# Side-chain choices for a minibinder against an Appavirus helix-turn-helix protein

The target is a helix-turn-helix DNA binding domain protein from Appavirus, possibly just one domain of it: MSTPYAGTEGFSGTDTSRDRAETKAASAKRRQNALLRYLRERGPVGATVVDVKDAGRLVIEKGLVTHPLTAEFEHHGTASGTLSILHRAGAIARLTETRDKAHVYVLPEHIDGRPYERFVGNVEKAQIAALDDAVAEIERERSKHSPVDRLGMDVATAMLRARIRDLAAGTP

The starting minibinder has 65 residues: MITIAQVFRRAFKFVVKYFSKKVGGNPGAKKLVYDILLDFKELKREFVADDDDEEEEDALIERFR

Here is the predicted structure of the unmutated complex.
């Protein structure tokens, strides 16, 4: 009984869309892990998107067998996208500090007391925007009101600004 | 002539006035305003005793629940 050569090989490999989805997920996870290892090695110095791109380029140019980052990080979308995913997940912190006109990212244990921005979700951004709009409206109308009204308006804006600070900081 | 109670009453009114039209039916915005108005009441209680406004304030706050 001979082994059917054509029937088995031609059918087993044809689920390309599922295979592509699994390959993309594995590639994304590999990139995230590589970037985390790179940031661990960078320590408190951290990395900008430029540093990440340069690290990918270095691997290509040196012909190195292994490196924390792969050559695909030379592409800006790969570098910025992977940093964004890790930042949104809370795995890395984006410092307010910049280098080469780009934000510096560090692992949370490397923040070293420096100011950083928590990722603010779309809902919180919308709430902050609504509160900012309210403050601006109240301030725009302030001069049209009596002194006692202005004191009330100032208390109102102070309370709204306090909530904006809480939302930006992630305080419940 | 200007009392702390009058200041808080004005602040409360401005927040309610501004957000009454802006919130619409948005549940997230309503909860945000509800929480802010509760904060106003708690802060006012630290400075004002025997306040006749509390029933009116509660009714207005419930509009955002």
């Amino acid at each position: 009984m001979s082994t059917p050569y054509a029937g088995t090989e031609g059918f087993s490999g044809t689920d390309t869309s599922r295979d592509r989805a699994e390959t993309k997920a594995a590639s994304a996870k590999r990139r995230q892990n590589a970037l985390l290892r790179y940031l661990r090695e960078r320590g408190p110095v951290g990395a900008t998107v430029v540093d990440v791109k340069d690290a990918g380029r270095l691997v290509i140019e040196k012909g190195l067998v292994t490196h924390p980052l792969t050559a695909e990080f030379e592409h800006h979308g790969t570098a910025s996208g992977t940093l964004s995913i890790l930042h949104r997940a809370g795995a890395i912190a984006r410092l307010t500090e910049t280098r080469d006109k780009a934000h510096v990212y560090v692992l949370p244990e490397h923040i070293d007391g420096r100011p950083y921005e928590r990722f603010v979700g779309n809902v919180e951004k919308a709430q902050i925007a609504a509160l900012d709009d309210a403050v601006a409206e109240i301030e725009r109308e302030r001069s049209k009101h009596s002194p006692v009204d202005r004191l009330g308006m100032d208390v109102a804006t102070a309370m709204l600004r306090a909530r904006i600070r809480d939302l930006a900081a992630g305080t419940p | 002539m200007i009392t702390i109670a009058q200041v808080f009453r004005r602040a409360f009114k401005f927040v309610v006035k501004y957000f009454s039209k802006k919130v619409g039916g948005n549940p997230g915005a309503k909860k945000l305003v509800y929480d802010i108005l509760l904060d106003f009441k708690e802060l006012k209680r630290e400075f004002v005793a025997d306040d006749d406004d509390e029933e009116e304030e509660d009714a207005l706050i419930e509009r955002f629940r």

The site is a mostly helical surface toward the target's C-terminus. Binder helix 1 lies along the target stretch from Val148 to Ala156 and reaches across to Ala134 and Glu137, while helix 2 meets target Gln127, Leu131, Met159, Leu160 and Arg163. Throughout, residues numbered above 100 are the target's and the rest are the binder's.

The structures and effects on binding are all computed, so treat them as plausible estimates rather than measurements. Each trial modifies the best design so far, the incumbent, and is judged against it.

## 1. Leu32→Glu

Leu32→Glu is predicted to weaken binding, so the starting design stays. On helix 2, the leucine rests against target Gln127, Leu131 and Arg163. The glutamate variant has no reliably modelled placement, leaving no new contacts to compare. Possibly a carboxylate next to Leu131 costs more in lost hydration than Arg163 can repay.

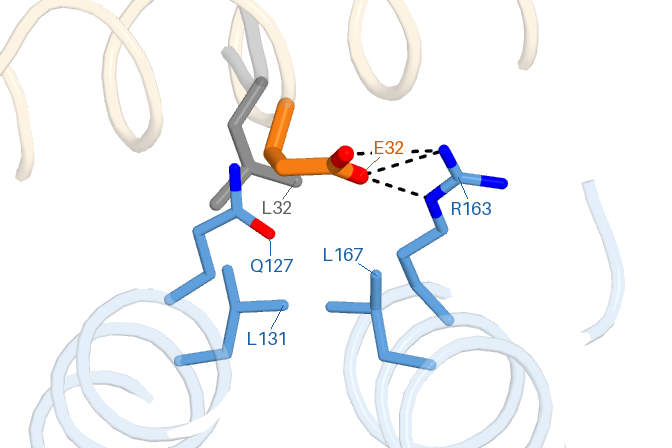
Binder Leu32→Glu, with the old side chain in gray, the new one in orange, and target Gln127, Leu131, Arg163 and Leu167 in blue. Throughout, dashed lines are the polar contacts of just the one model drawn; a bond that most other predictions lack is treated as absent in the text.

## 2. Val15→Leu + Gly28→Asp

Val15→Leu + Gly28→Asp outperforms the start in silico and becomes the incumbent. Val15 on helix 1 only grazes target Ala156, whereas the longer leucine settles against both Ala156 and Leu160. Position 28 on helix 2 just brushes Gln127 before and after. Better hydrophobic filling at 15 is the likelier explanation, though neither substitution is tested alone.

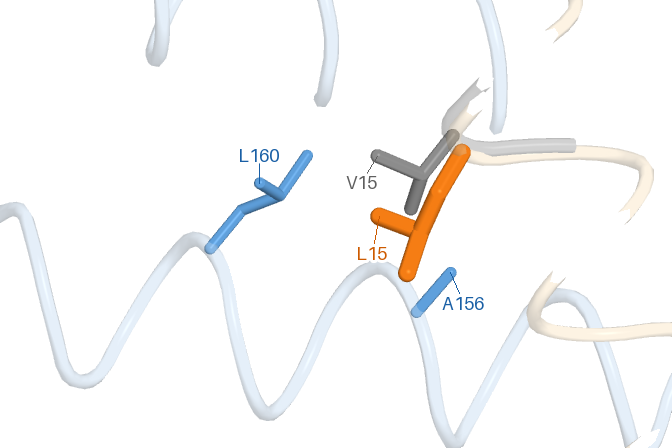
Val15→Leu beside target Ala156 and Leu160.

## 3. Asp35→Glu

Asp35→Glu is expected to make little difference and is not kept. The aspartate on helix 2 hardly reaches target Arg163, and glutamate's extra methylene lets it form a salt bridge. Ion pairs compete with water and restrict flexible side chains, which may be why this one earns nothing.

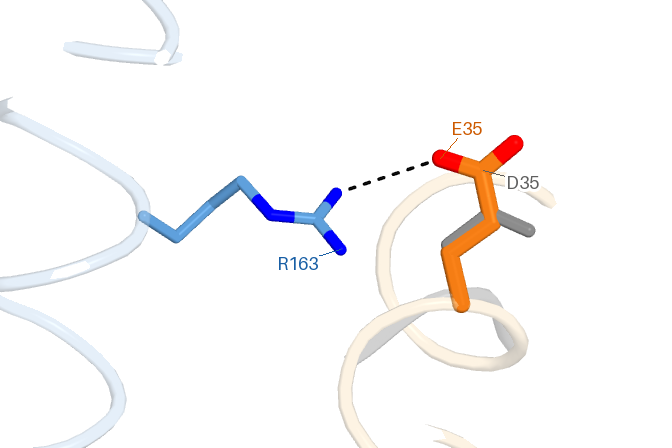
Asp35→Glu beside target Arg163.

## 4. Ala11→Ile + Ile36→Val

Together, Ala11→Ile + Ile36→Val are predicted to destabilize the complex severely, and the incumbent stands. Ala11 on helix 1 sits against target Gly152 and Val155, while Ile36 on helix 2 touches Leu131, Leu160 and Arg163. The variant cannot be placed with confidence. A glycine lets a neighbouring helix come very close, so isoleucine may be too bulky opposite it, but the shortening at 36 could also contribute.

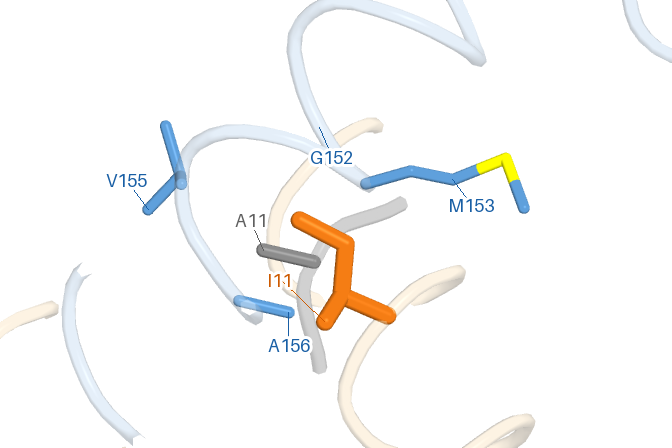
Ala11→Ile facing target Gly152, Met153, Val155 and Ala156.

## 5. Ala29→Ile

Ala29→Ile is predicted to strengthen binding greatly and is carried forward. The alanine on helix 2 has no consistent partner, but isoleucine reaches target Gln127 and Ala130. Binder Phe19 also picks up Ala130 and Ala134, and Tyr18 gains Glu141, although Ile36 loses Leu131. The larger nonpolar side chain probably fills vacant space over the small Ala130.

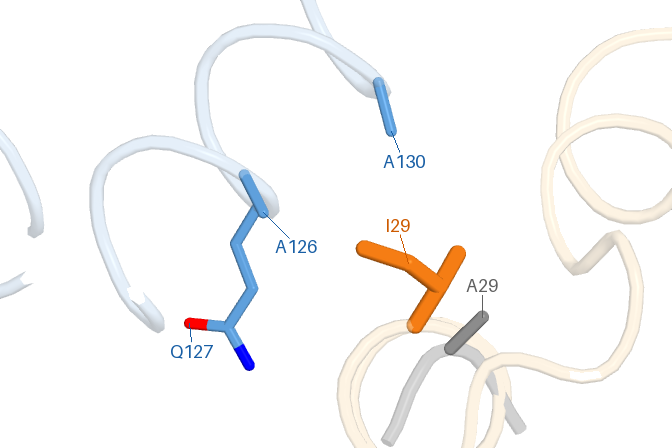
Ala29→Ile near target Ala126, Gln127 and Ala130.

## 6. Lys22→Gly + Asp35→Gly

Lys22→Gly + Asp35→Gly roughly ties with the incumbent in silico, and neither is adopted. Lys22 on helix 1 lies over target Asp133 and Ala134 and pairs with Glu137. In the current incumbent, Asp35 also forms a salt bridge with Arg163. The glycines give up these ion pairs at no evident net cost, suggesting that they contribute little.

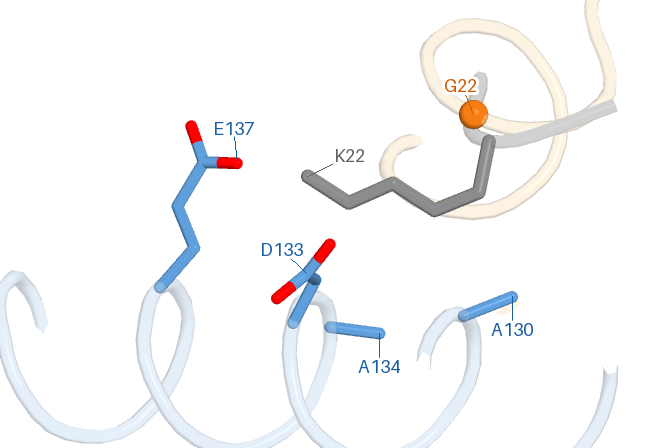
Lys22→Gly near target Ala130, Asp133, Ala134 and Glu137.

## 7. Phe19→Tyr + Lys22→Ile

Phe19→Tyr + Lys22→Ile is expected to hurt, so both are dropped. Phe19 on helix 1 spans target Ala130, Leu131, Ala134 and Leu160, of which tyrosine keeps only Leu160. Ile22 touches Ala130 in place of lysine's partners, including Glu137. Since losing the lysine is tolerated in trial 6, a hydroxyl in a nonpolar patch is a reasonable suspect, but isoleucine may carry its own penalty.

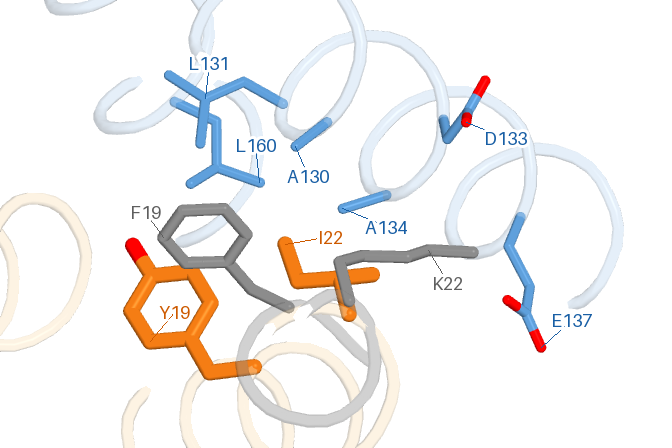
Phe19→Tyr + Lys22→Ile among target Ala130, Leu131, Ala134, Glu137 and Leu160.

## 8. Ile2→Tyr

With Ile2→Tyr, predicted binding is essentially unchanged, and isoleucine stays. Either side chain reaches from the binder's N-terminal loop to target Pro147, Val148 and Leu151. This end of the interface seems to accept aliphatic and aromatic cover alike.

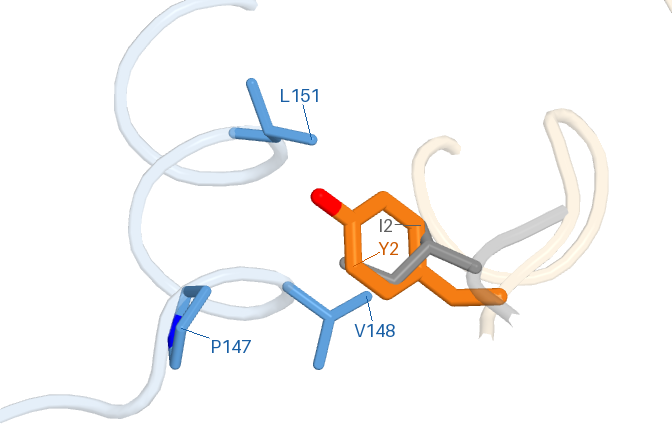
Ile2→Tyr beside target Pro147, Val148 and Leu151.

## 9. Ala11→Val

Ala11→Val underperforms in silico and is set aside. Valine still meets target Gly152 but exchanges Val155 for Met153. Further away, binder Ile2 loses Pro147, Val148 and Leu151, while Phe14 gains Ile138 and Glu141. The pattern suggests that even a small branched side chain opposite the glycine shifts helix 1, which would also fit trial 4.

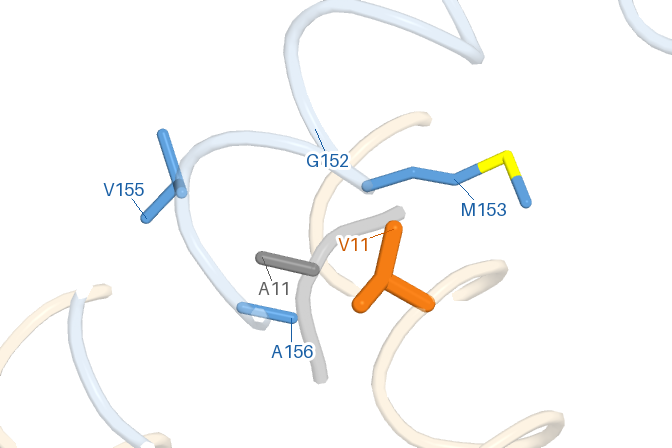
Ala11→Val facing target Gly152, Met153, Val155 and Ala156.

## 10. Arg10→Tyr

Arg10→Tyr is predicted to weaken binding sharply, so arginine remains. From helix 1, it lies against target Val148 and forms a salt bridge with Asp149. Tyrosine preserves the Val148 contact but has no positive charge to offer the aspartate. This ion pair appears to matter more than those removed in trial 6, although lost contacts from Ile2 to Pro147 and from Phe19 to Ala130 may add to the cost.

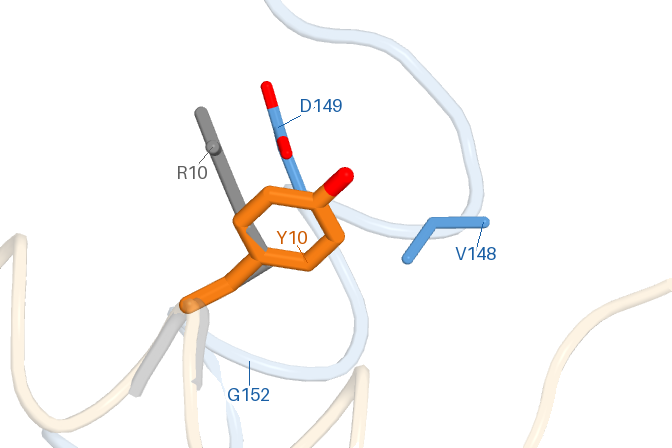
Arg10→Tyr near target Val148, Asp149 and Gly152.

## 11. Val7→Phe

Val7→Phe is expected to hurt badly and is not retained. Valine on helix 1 touches target Leu151, and the ring extends that to Gly152 and Val155. However, binder Ile2 comes away from Pro147 and Leu151. The ring probably crowds a closely fitted region, gaining its own contacts at a neighbour's expense.

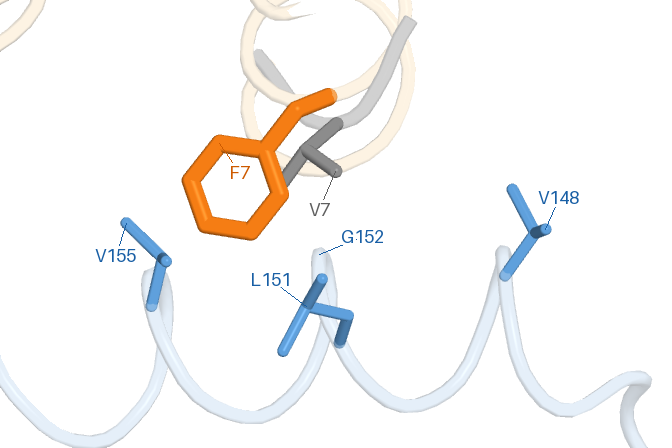
Val7→Phe beside target Val148, Leu151, Gly152 and Val155.

## 12. Arg10→His + Leu32→Ile

The pair Arg10→His + Leu32→Ile is predicted to destabilize the complex, leaving the incumbent in place. Histidine contacts target Val148 and Asp149, with a hydrogen bond to the aspartate replacing the salt bridge. Ile32 keeps leucine's partners and adds Leu167. Histidine is mostly uncharged at neutral pH, so a penalty at 10 would agree with trial 10, but the two effects are not separated.

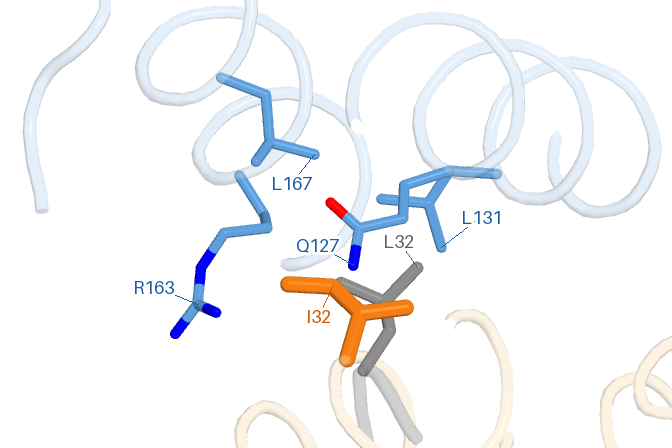
Leu32→Ile among target Gln127, Leu131, Arg163 and Leu167.

## 13. Ile36→Trp

In silico, Ile36→Trp underperforms by a wide margin and is discarded. Tryptophan retains target Leu160 and Arg163, adds Ala156 and Met159, and hydrogen-bonds to the Met159 backbone. Those local contacts do not explain the result. Elsewhere, binder Ala11 loses Val155 and Ile2 loses Pro147 and Leu151, so the bulky indole may disturb how the whole binder sits.

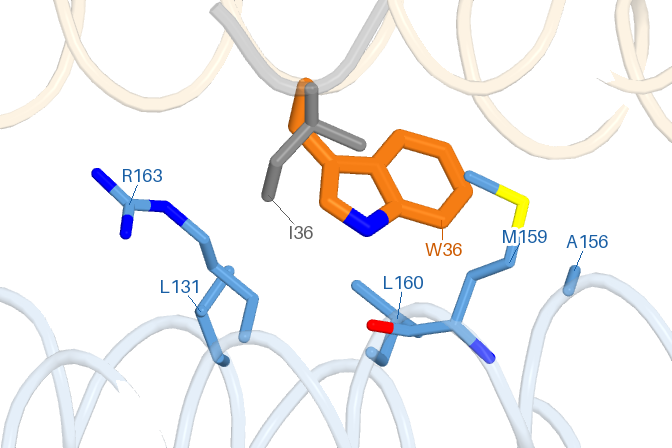
Ile36→Trp among target Leu131, Ala156, Met159, Leu160 and Arg163.

## 14. Leu32→Tyr

Leu32→Tyr is predicted to destabilize the complex substantially, and leucine is kept. Tyrosine holds on to target Gln127, reaches Leu167 and hydrogen-bonds to Arg163, but no longer touches Leu131. Binder Ile2, Tyr18 and Phe19 also shed contacts. A long, rigid ring with a polar tip may simply fit this space poorly.

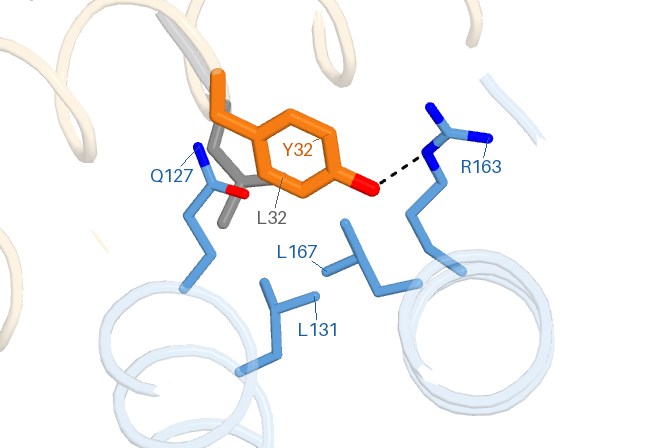
Leu32→Tyr among target Gln127, Leu131, Arg163 and Leu167.

## 15. Ala11→His + Lys21→Val

Ala11→His + Lys21→Val is expected to hurt a great deal, so the incumbent carries on. Histidine keeps target Gly152 but loses Val155, and valine removes the salt bridge from Lys21 on helix 1 to Glu137. Binder Ile2 and Val7 both leave Leu151. This resembles the displacement in trial 9 and points to crowding at 11, though a cost at 21 cannot be excluded.

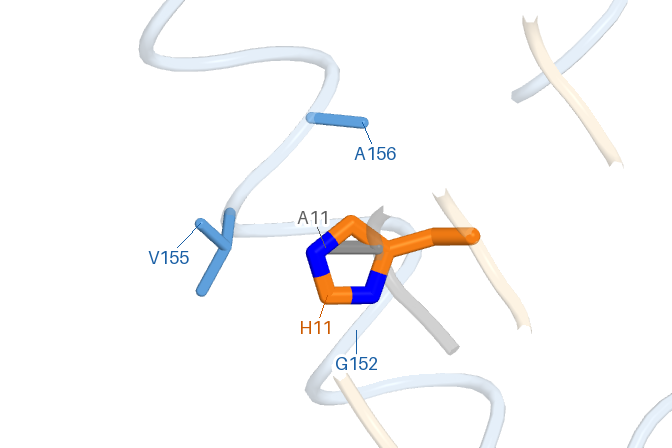
Ala11→His facing target Gly152, Val155 and Ala156.

## 16. Ile29→Thr + Ile36→Leu

Combining Ile29→Thr + Ile36→Leu is predicted to weaken binding, and both isoleucines stay. The smaller, more polar threonine loses target Gln127 and only skims Ala130. Leu36 meets Met159 instead of Leu160 and Arg163. Undoing the packing gained in trial 5 probably matters, and the altered shape at 36 may as well.

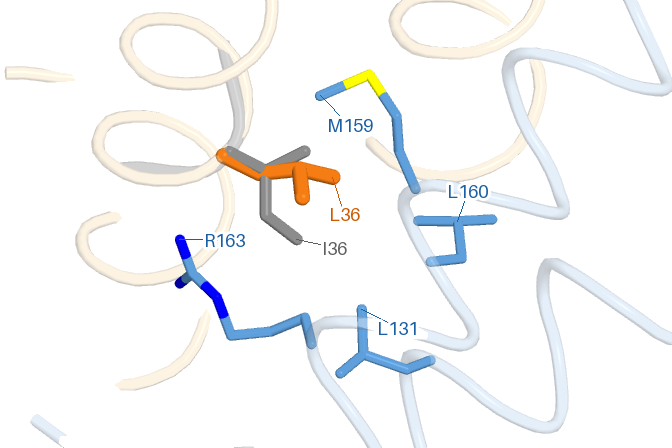
Ile36→Leu among target Leu131, Met159, Leu160 and Arg163.

## 17. Phe19→Leu

Phe19→Leu is predicted to stabilize the complex and gives a new incumbent. Leucine keeps target Leu160 while giving up the ring's contacts with Ala130, Leu131 and Ala134, and binder Ile36 regains Leu131. The contacts alone do not account for the gain. One possibility is that a smaller, still hydrophobic side chain lets the helices settle with less strain.

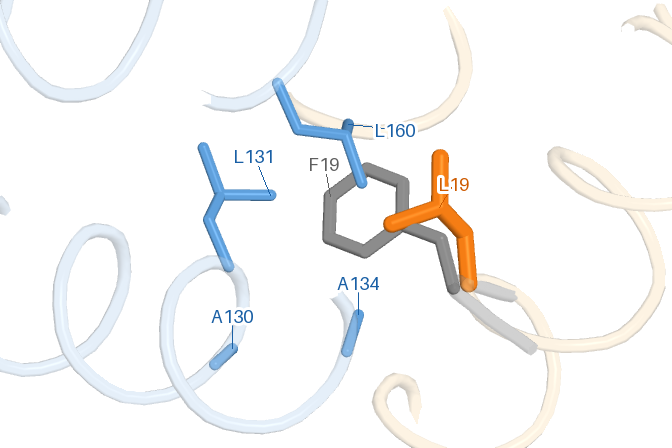
Phe19→Leu among target Ala130, Leu131, Ala134 and Leu160.

## 18. Lys22→Arg

Lys22→Arg is expected neither to help nor to hurt, so lysine stays. Both residues lie over target Ala130, Asp133 and Ala134 and pair with Glu137. Arginine adds a salt bridge to Asp133 and a hydrogen bond to its backbone. As in trial 6, polar contacts here seem to count for little.

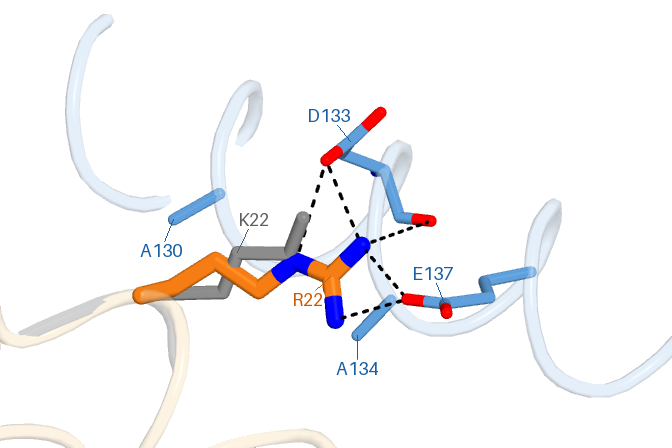
Lys22→Arg near target Ala130, Asp133, Ala134 and Glu137.

## 19. Leu32→Ala

Leu32→Ala performs about as well as the incumbent in silico and is not taken up. Alanine retains target Gln127 but falls short of Leu131 and Arg163, and binder Ile29 loses Gln127. Leucine's packing therefore looks dispensable. The penalties for glutamate and tyrosine more likely come from the charge or bulk they introduce.

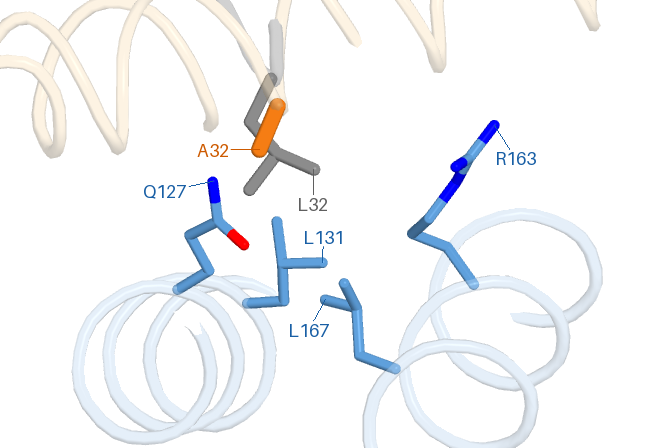
Leu32→Ala among target Gln127, Leu131, Arg163 and Leu167.

## The resulting design and what this target wants

The best design overall carries Val15→Leu + Phe19→Leu + Gly28→Asp + Ala29→Ile. It far outperforms the start in silico, and its interface is predicted with confidence.

Its sequence is: MITIAQVFRRAFKFLVKYLSKKVGGNPDIKKLVYDILLDFKELKREFVADDDDEEEEDALIERFR

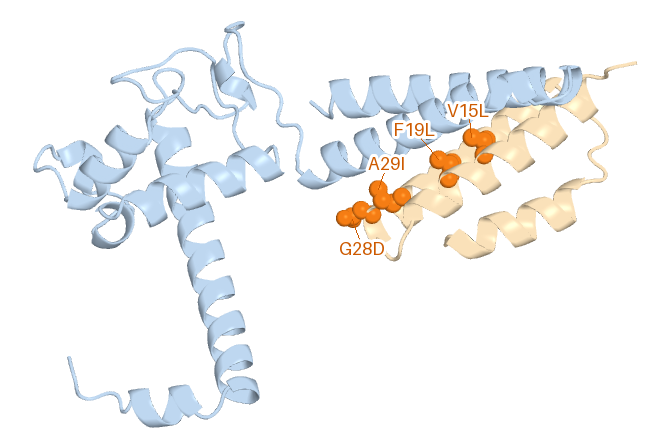
The whole final complex, with the target in pale blue, the binder in pale orange and the side chains that differ from the start as orange spheres.

The predictions favor medium-sized aliphatic side chains across the middle of the site: Leu15 against target Ala156 and Leu160, Leu19 against Leu160, Ile29 against Gln127 and Ala130, and Ile36 against Leu131, Leu160 and Arg163. The gains at 29 and 19 rest on single substitutions, while Leu15 is only tested alongside Asp28.

Near the start of helix 1, they favor a close fit, with alanine at 11 opposite target Gly152, a compact valine at 7 on Leu151, and a positively charged arginine at 10 for Asp149. Binder Phe14, Tyr18, Asp39, Phe40 and Leu43 also line the modelled interface, but their preferences are untested.

There appears to be latitude at binder positions 2, 22 and 35, and position 32 accepts alanine as well as leucine. Extra salt bridges from 22 or 35 bring no predicted benefit. The substitutions to avoid, on these predictions, are anything larger than alanine at 11, bulky aromatics at 7, 32 or 36, glutamate at 32, and loss of the positive charge at 10.